# Mutating a nanobody against an HTH hxlR-type domain-containing protein

The target was an HTH hxlR-type domain-containing protein.

Target sequence: MRKENSTNTINKKIINNICSTAHTLSVIGGRWKPSILWLLLDNKLRYNELRKAIPGISERVLVLQLRELENDQLVKRVIFPEVPPRVEYELTPLGRSMEVMLQHMTDWGAMHRKHSSKQVKELVTEDKA

Starting nanobody, numbered sequentially along the chain: QVQLQESGGGLVQAGGSLRLSCAASGSTSSIIFTGWYRQAPGKEREFVAGIVSDGSTAYADSVKGRFTISRDNAKNTVYLQMNSLKPEDTAVYYCAVAAKGSRSGNPDPNGVADYWGQGTQVTVSS

A model of the two together, with the target as the first chain:
């Protein structure tokens, strides 16, 4: 079998160039980046505010996600020369342009969560019956 | 991505002066903040002074008026001029930078710094 990494890398590049949805996921994919972007839609937030607002994220993971979003020009880091120095994160104009998409993702996610909870209740009820 | 070399530490009598240097190499155009921190034995690391890429500066109250931070863009070097040194200034002094394009996952407690120097010892005798 040929190396799957070489074939998978070529296929991924071709798909990203042809399908814009796939390109979007290559930029903001994962469970953390959409949540970070969503939280920043309405507010500039400090590092600790972001960490507290995203349950389960480690400090190391949050920093890495923020640096990737900064490198993709969706998020801007602003450092204030206070004592000690303070950092805030905000959306760039490009990051803010994702607002409608993020709203739709949030709405669909809420609907699917509700649907999944109903299926679990139905299964538990059937077992008792 | 960014490497930092500190220099200028040493032993000095109270009332004396030292000048610390933090020379940066690598992707230095990405630097947006440089700070000096210090850690005395048995204490937590504390912020001393910092300079933002726009030239804005900040100083801890304990060093304000005695220490001056400055930047030489041609040399990619940030300086800390330390005057009127006191025994309480004895510590290891660390240079730290925030840089765009960082891959570091080891932030300082406030999430500012991406890269750290090895530290330089400053000892102020009575």
């Amino acid at each position: 079998m040929r190396k799957e990494n070489s074939t998978n890398t070529i296929n991924k590049k071709i798909i990203n160039n042809i399908c814009s949805t796939a390109h979007t996921l290559s930029v903001i994919g994962g469970r953390w980046k959409p949540s970070i972007l969503w939280l920043l839609l309405d507010n500039k937030l400090r590092y600790n505010e972001l960490r507290k607002a995203i349950p389960g994220i480690s400090e190391r993971v949050l920093v890495l996600q923020l640096r990737e979003l900064e490198n993709d020009q969706l998020v801007k880091r602003v450092i204030f020369p206070e004592v000690p120095p303070r950092v805030e994160y905000e959306l760039t104009p490009l990051g803010r342009s994702m607002e409608v998409m993020l709203q739709h993702m949030t709405d669909w996610g809420a609907m699917h969560r509700k649907h999944s909870s109903k299926q679990v209740k139905e299964l538990v009820t059937e077992d008792k019956a | 991505q960014v490497q930092l070399q500190e220099s200028g530490g040493g032993l000095v009598q109270a009332g004396g002066s030292l000048r610390l240097s933090c020379a940066a190499s690598g992707s230095t155009s990405s630097i947006i903040f440089t700070g000096w921190y210090r850690q005395a034995p048995g204490k937590e690391r504390e912020f001393v002074a910092g300079i933002v890429s726009d030239g804005s500066t900040a100083y801890a109250d304990s060093v304000k008026g005695r220490f001056t931070i400055s930047r030489d863009n041609a040399k990619n070097t940030v300086y800390l001029q330390m005057n009127s040194l006191k025994p309480e200034d004895t510590a290891v002094y660390y240079c730290a930078v925030a840089a765009k394009g960082s891959r570091s996952g080891n932030p300082d407690p406030n999430g500012v710094a991406d890269y750290w120097g090895q530290g330089t010892q400053v000892t102020v005798s009575s």

Every structure and binding outcome described here came from computational prediction, and none was measured.

## 1. Phe33Asn and Ala98Ile

Combining Phe33Asn in CDR1 with Ala98Ile in CDR3 was predicted to weaken binding severely. In the starting nanobody, Phe33 rested against the target's Ile79 and Pro85, while Ala98 grazed target Arg77 and Ile79. The mutant could not be placed reliably on the target. Losing a nonpolar ring, crowding position 98, or both could have been responsible. The starting design remained the current lead.

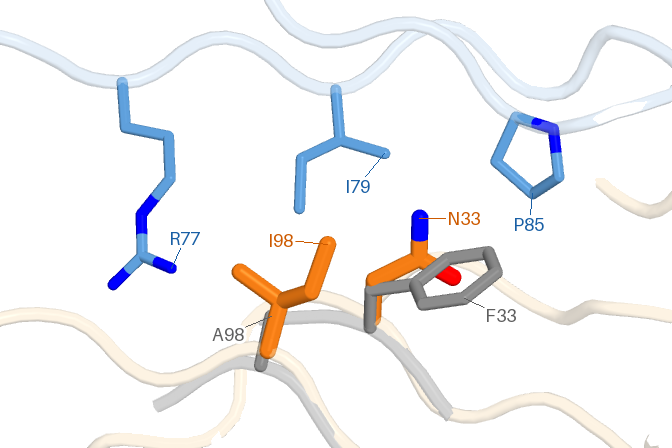
Phe33Asn and Ala98Ile laid onto the earlier pose, with old side chains gray, new ones orange, and target Arg77, Ile79 and Pro85 blue. Only one of the repeated predictions is pictured each time, with dashes for its possible hydrogen bonds; the text follows the consensus of the predictions, so the two can differ.

## 2. Ser102Ala

Ser102Ala, in CDR3, scored about level with the current lead and was not kept. Serine had brushed the target's Arg67 and Asn71, and alanine brushed only Arg67. The hydroxyl apparently contributed little in this version of the loop.

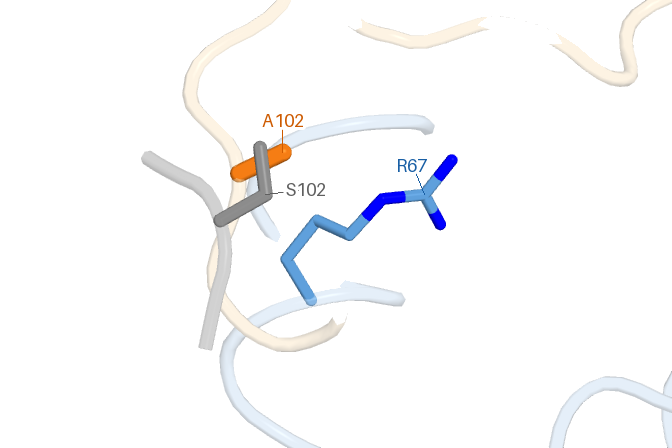
Ser102Ala beside target Arg67.

## 3. Phe33Val and Arg103Leu

The mutant carrying Phe33Val and the CDR3 mutation Arg103Leu underperformed badly in silico. No dependable binding arrangement emerged. Binder Arg103 had made no steady contact, so the likelier cause was that valine could not cover target Ile79 and Pro85 as the ring had, though the mutations were not tested separately.

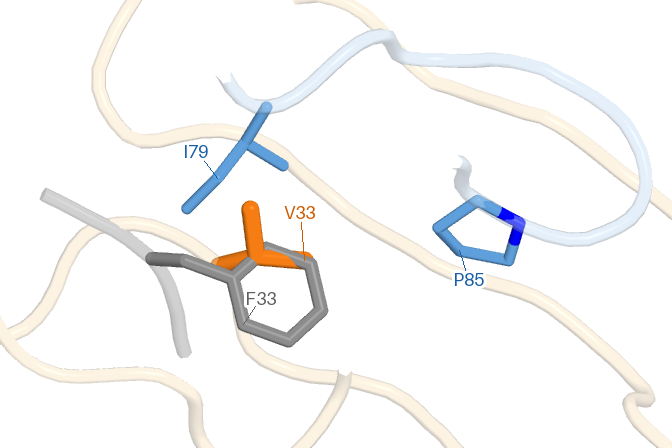
Phe33Val with target Ile79 and Pro85.

## 4. Val52Thr and Tyr59Val

With Val52Thr and Tyr59Val, both in CDR2, the nanobody was predicted to bind better and became the current lead. Threonine, similar in shape to valine but more polar, kept the contact with target Pro81. Position 59 only skimmed target Val83, before and after. These unchanged contacts did not explain the gain, and neither mutation could be credited alone.

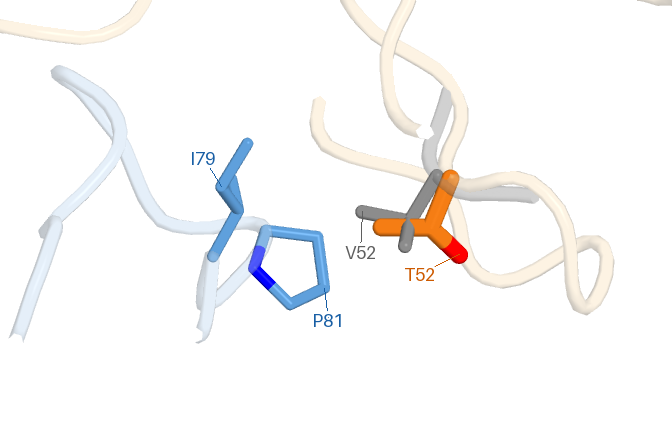
Val52Thr near target Ile79 and Pro81.

## 5. Ser56Gly and Gly105Asp

Ser56Gly in CDR2 and Gly105Asp in CDR3 together scored above the current lead, and both were carried forward. Serine had leaned on target Pro81, which glycine hardly reached. Binder Gly105 had lain at the fringe of the target's helical residues Arg60, Val63 and Leu64, whereas Asp105 formed a backbone hydrogen bond with Arg60.

Elsewhere, binder Val112 lost its contact with target Val87. The new bond, perhaps helped by a negative charge near arginine, may have outweighed the lost packing.

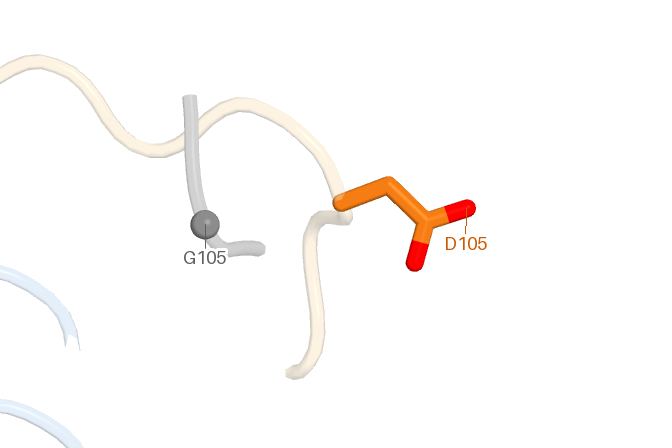
Gly105Asp, with the old binder laid onto the new pose and no target residue close enough to be drawn.

## 6. Ser102Gln and Gly111Asp

The CDR3 pair Ser102Gln and Gly111Asp was computed to be unfavorable. Position 102 stayed marginal, with glutamine just reaching target Arg67. Gly111 had made a backbone hydrogen bond to target Arg77. Asp111 instead sat against target Tyr47, formed a salt bridge with Arg67 and hydrogen-bonded to Tyr89.

Binder Val112 regained target Val87, but binder Gly101 lost its backbone bond to target Asn71. The new interactions may not have repaid the lost backbone bonds and the cost of stripping water from a carboxylate.

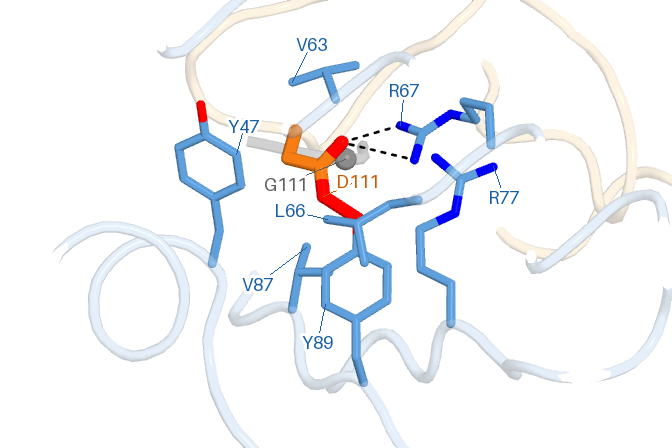
Gly111Asp among target residues including Tyr47, Arg67, Arg77 and Tyr89.

## 7. Phe33Ile

On its own, Phe33Ile was predicted to weaken binding greatly, and the complex could no longer be modelled with confidence. Isoleucine is strongly hydrophobic, so a greasy side chain was evidently not enough. The target's Ile79 and Pro85 seemed to suit a broad, flat ring better than a shorter side chain branching next to the backbone.

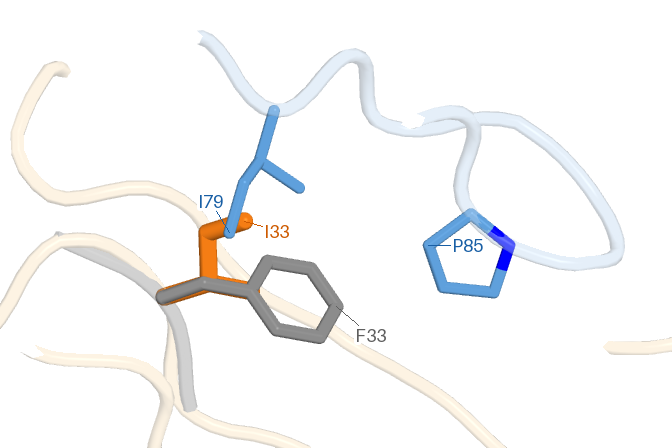
Phe33Ile laid onto the earlier pose, with target Ile79 and Pro85.

## 8. Gly56Ser and Gly111Asp

Pairing the reversion Gly56Ser with Gly111Asp gave a mutant that scored far below the current lead. Ser56 again met target Pro81. Asp111 kept the backbone bond to target Arg77, and added salt bridges to Arg67 and Arg77 and a hydrogen bond to Tyr89.

Packing shifted around it: binder Ile32 left target Arg77, binder Pro107 left target Leu64, and binder Val112 exchanged target Ile79 for Val87. Both mutants containing Asp111 had now fallen short, suggesting that charge pairing here came at a price, although aspartate was never tested alone.

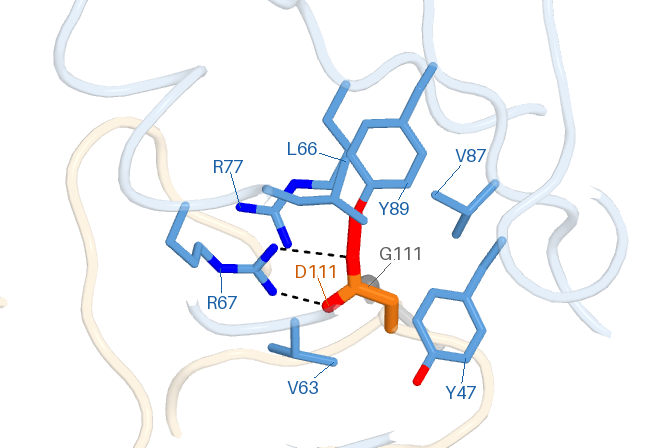
Gly111Asp with nearby target residues, including Tyr47, Val63, Arg67, Arg77 and Tyr89.

## 9. Gly111Pro

Gly111Pro outperformed the current lead in silico and replaced it. Proline preserved glycine's backbone bond to target Arg77, added another to Arg67, and settled its ring against target Tyr47 and Val63.

The surrounding loop contacts changed too. Binder Ser102 gained a backbone bond to target Asn71, and binder Pro109 met target Arg60 and Val63. In exchange, binder Pro107 released target Val63 and Leu64, and binder Val112 released target Ile79. Proline restricts backbone rotation, so it plausibly held CDR3 in a shape suited to the arginines while supplying nonpolar surface.

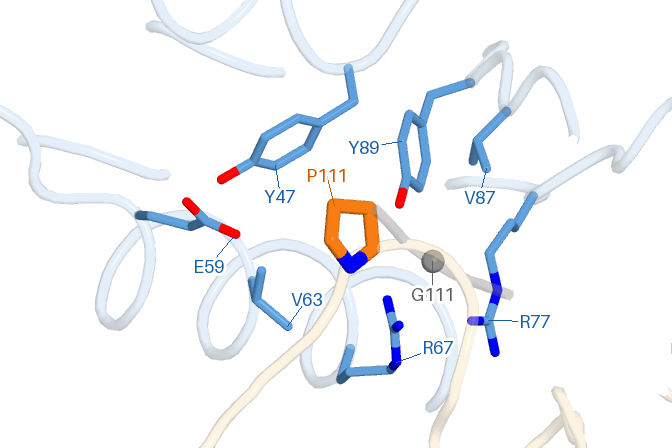
Gly111Pro among target residues including Tyr47, Val63, Arg67 and Arg77.

## 10. Ala98Asp

Ala98Asp was computed to be strongly unfavorable, with no trustworthy placement on the target. Alanine had made only glancing contact with target Arg77 and Ile79. An acid near arginine might look attractive, but there may have been too little room or water for a charged group beside Ile79.

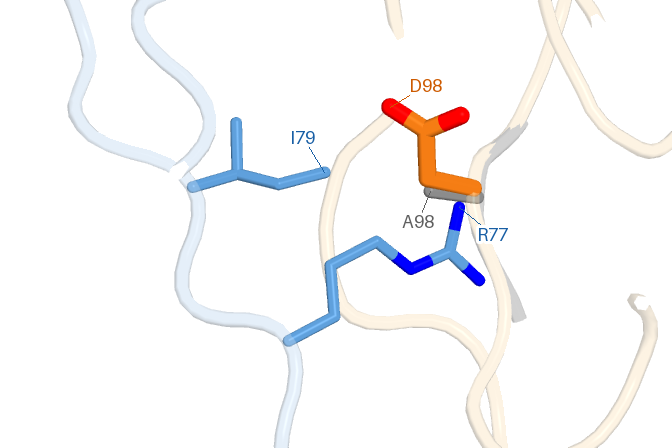
Ala98Asp laid onto the earlier pose, with target Arg77 and Ile79.

## 11. Ser102Ala and Pro111Gly

A mutant with Ser102Ala and the reversion Pro111Gly was predicted to bind worse. Ala102 lacked serine's backbone bond to target Asn71. Gly111 retained the bond to target Arg77 but gave up Tyr47, Val63 and Arg67, and binder Pro109 and Asn110 lost their hold on the same helical region around Val63 and Arg67.

New contacts from binder Lys100 and Gly101 to target Glu70, and from binder Asp105 to target Arg60, did not compensate. Removing proline was the likelier cause, since Ser102Ala had been neutral earlier, albeit in a different loop context.

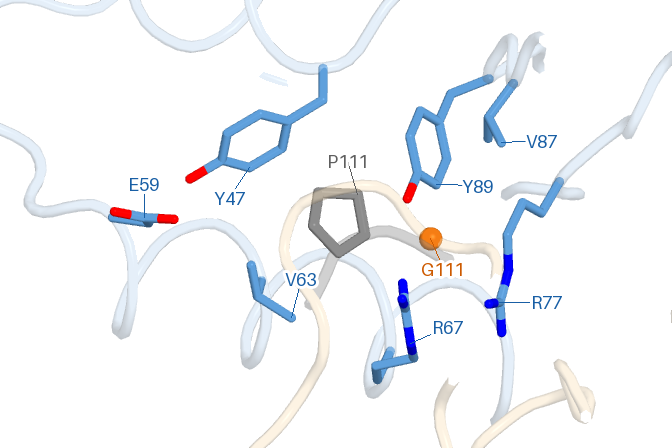
Pro111Gly with target residues including Tyr47, Val63, Arg67 and Arg77.

## 12. Asn110Asp and Pro111Glu

Asn110Asp with Pro111Glu scored far below the current lead. Asn110 had made a backbone bond to target Arg67, but Asp110 found no lasting partner. Glu111 kept only a faint contact with that arginine in place of proline's packing and backbone bonds. Binder Pro109 also lost target Arg60, although binder Pro107 and Val112 picked up target Val63 and Pro85, respectively. Loop shape appeared to matter more than complementary charge.

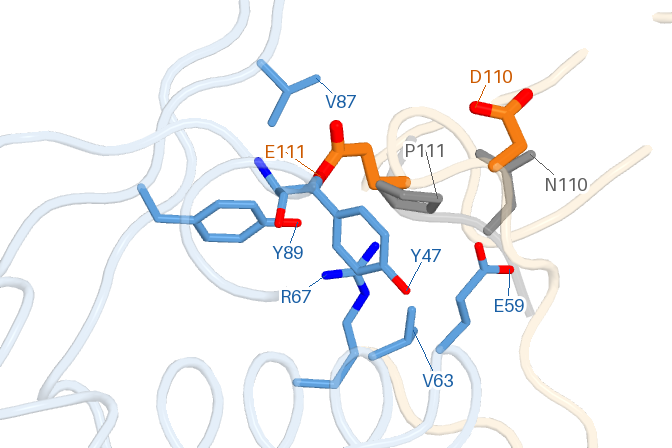
Asn110Asp and Pro111Glu near target residues including Tyr47, Val63 and Arg67.

## 13. Pro107Val and Asp114Pro

Together, the CDR3 mutations Pro107Val and Asp114Pro were predicted to weaken binding drastically, leaving the nanobody's position uncertain. Pro107 had only skirted target Arg60, whereas Asp114 lay against target Arg67 and formed salt bridges with it and Arg77. Proline at 114 removed that charge and constrained the backbone, which probably did most of the damage, though Pro107Val could have contributed.

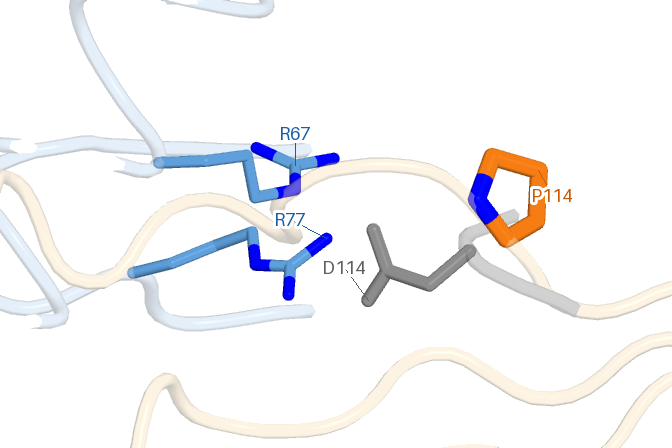
Asp114Pro laid onto the earlier pose, with target Arg67 and Arg77.

## 14. Pro111Ser

The single mutation Pro111Ser underperformed by a wide margin in silico. Serine merely brushed target Arg67, losing proline's contacts with Tyr47 and Val63 and its backbone bonds to the arginines. Binder Asn110 lost its bond to target Arg67, and binder Pro109 traded target Arg60 for Glu59. This supported the idea that proline organized its neighbors as well as touching the target itself.

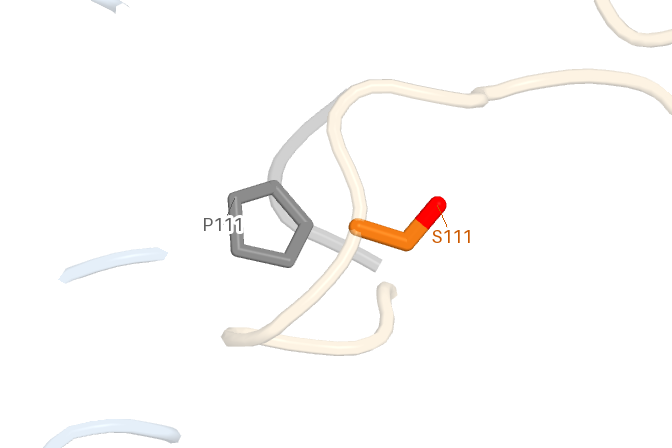
Pro111Ser, with the old binder laid onto the new pose and no target residue near enough to be drawn.

## 15. Ile32Val and Phe33Leu

With Ile32Val and Phe33Leu in CDR1, the nanobody was predicted to bind worse. The shorter Val32 scarcely reached target Ile79, against which isoleucine had rested, while Leu33 maintained contact with target Ile79 and Pro85. Binder Ser102 gained a hydrogen bond to target Arg67, and binder Val112 lost its backbone bond to target Arg77. Leucine seemed a closer substitute for phenylalanine than asparagine, valine or isoleucine, but either mutation could have caused the decline.

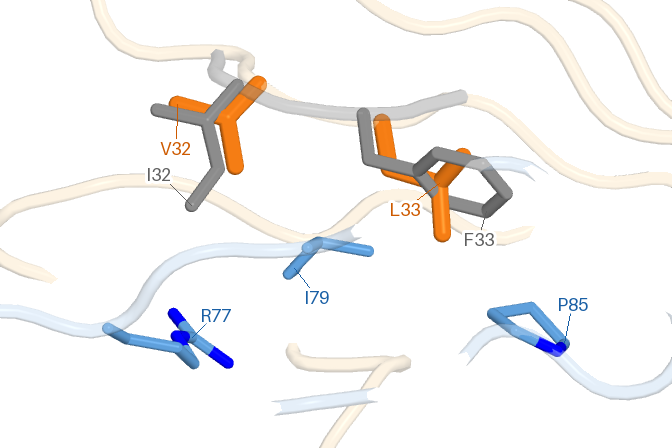
Ile32Val and Phe33Leu with target Arg77, Ile79 and Pro85.

## The final design and what the target wants

The best design was mutant 9, carrying Val52Thr, Ser56Gly, Tyr59Val, Gly105Asp and Gly111Pro. It was predicted to bind far better than the starting nanobody, with a confidently modelled interface.

Final sequence: QVQLQESGGGLVQAGGSLRLSCAASGSTSSIIFTGWYRQAPGKEREFVAGITSDGGTAVADSVKGRFTISRDNAKNTVYLQMNSLKPEDTAVYYCAVAAKGSRSDNPDPNPVADYWGQGTQVTVSS

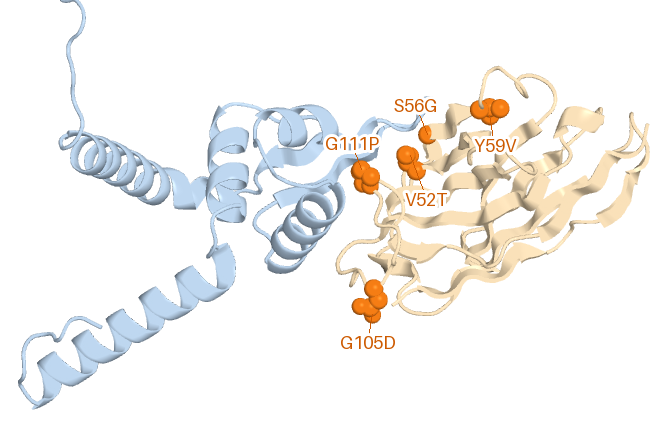
The final complex, with the target pale blue, the binder pale orange and side chains that differ from the start as orange spheres.

The predictions favored largely nonpolar cover for the target's stretch from Ile79 to Pro85. Binder Ile32 and Phe33 met Ile79, Phe33 and framework Phe47 shared Pro85, and Phe47 also reached Val83. The binder's small Thr52 and Ala58 sat against target Pro81.

Around target Arg67, Asn71 and Arg77, they favored a CDR3 offering backbone hydrogen bonds, made by Ala99, Gly101, Ser102 and residues 110 to 112. Proline was the best residue tried at 111, fitting against target Tyr47 and Val63. Binder Pro109 added packing nearby, and Asp114 paired with both arginines.

The predictions argued against replacing the aromatic ring at binder position 33, putting a larger or charged residue at 98, and exchanging Pro111 for a more flexible residue. On the evidence of paired mutations only, they also disfavored losing Asp114 or adding acids at 110 and 111, even where new salt bridges formed.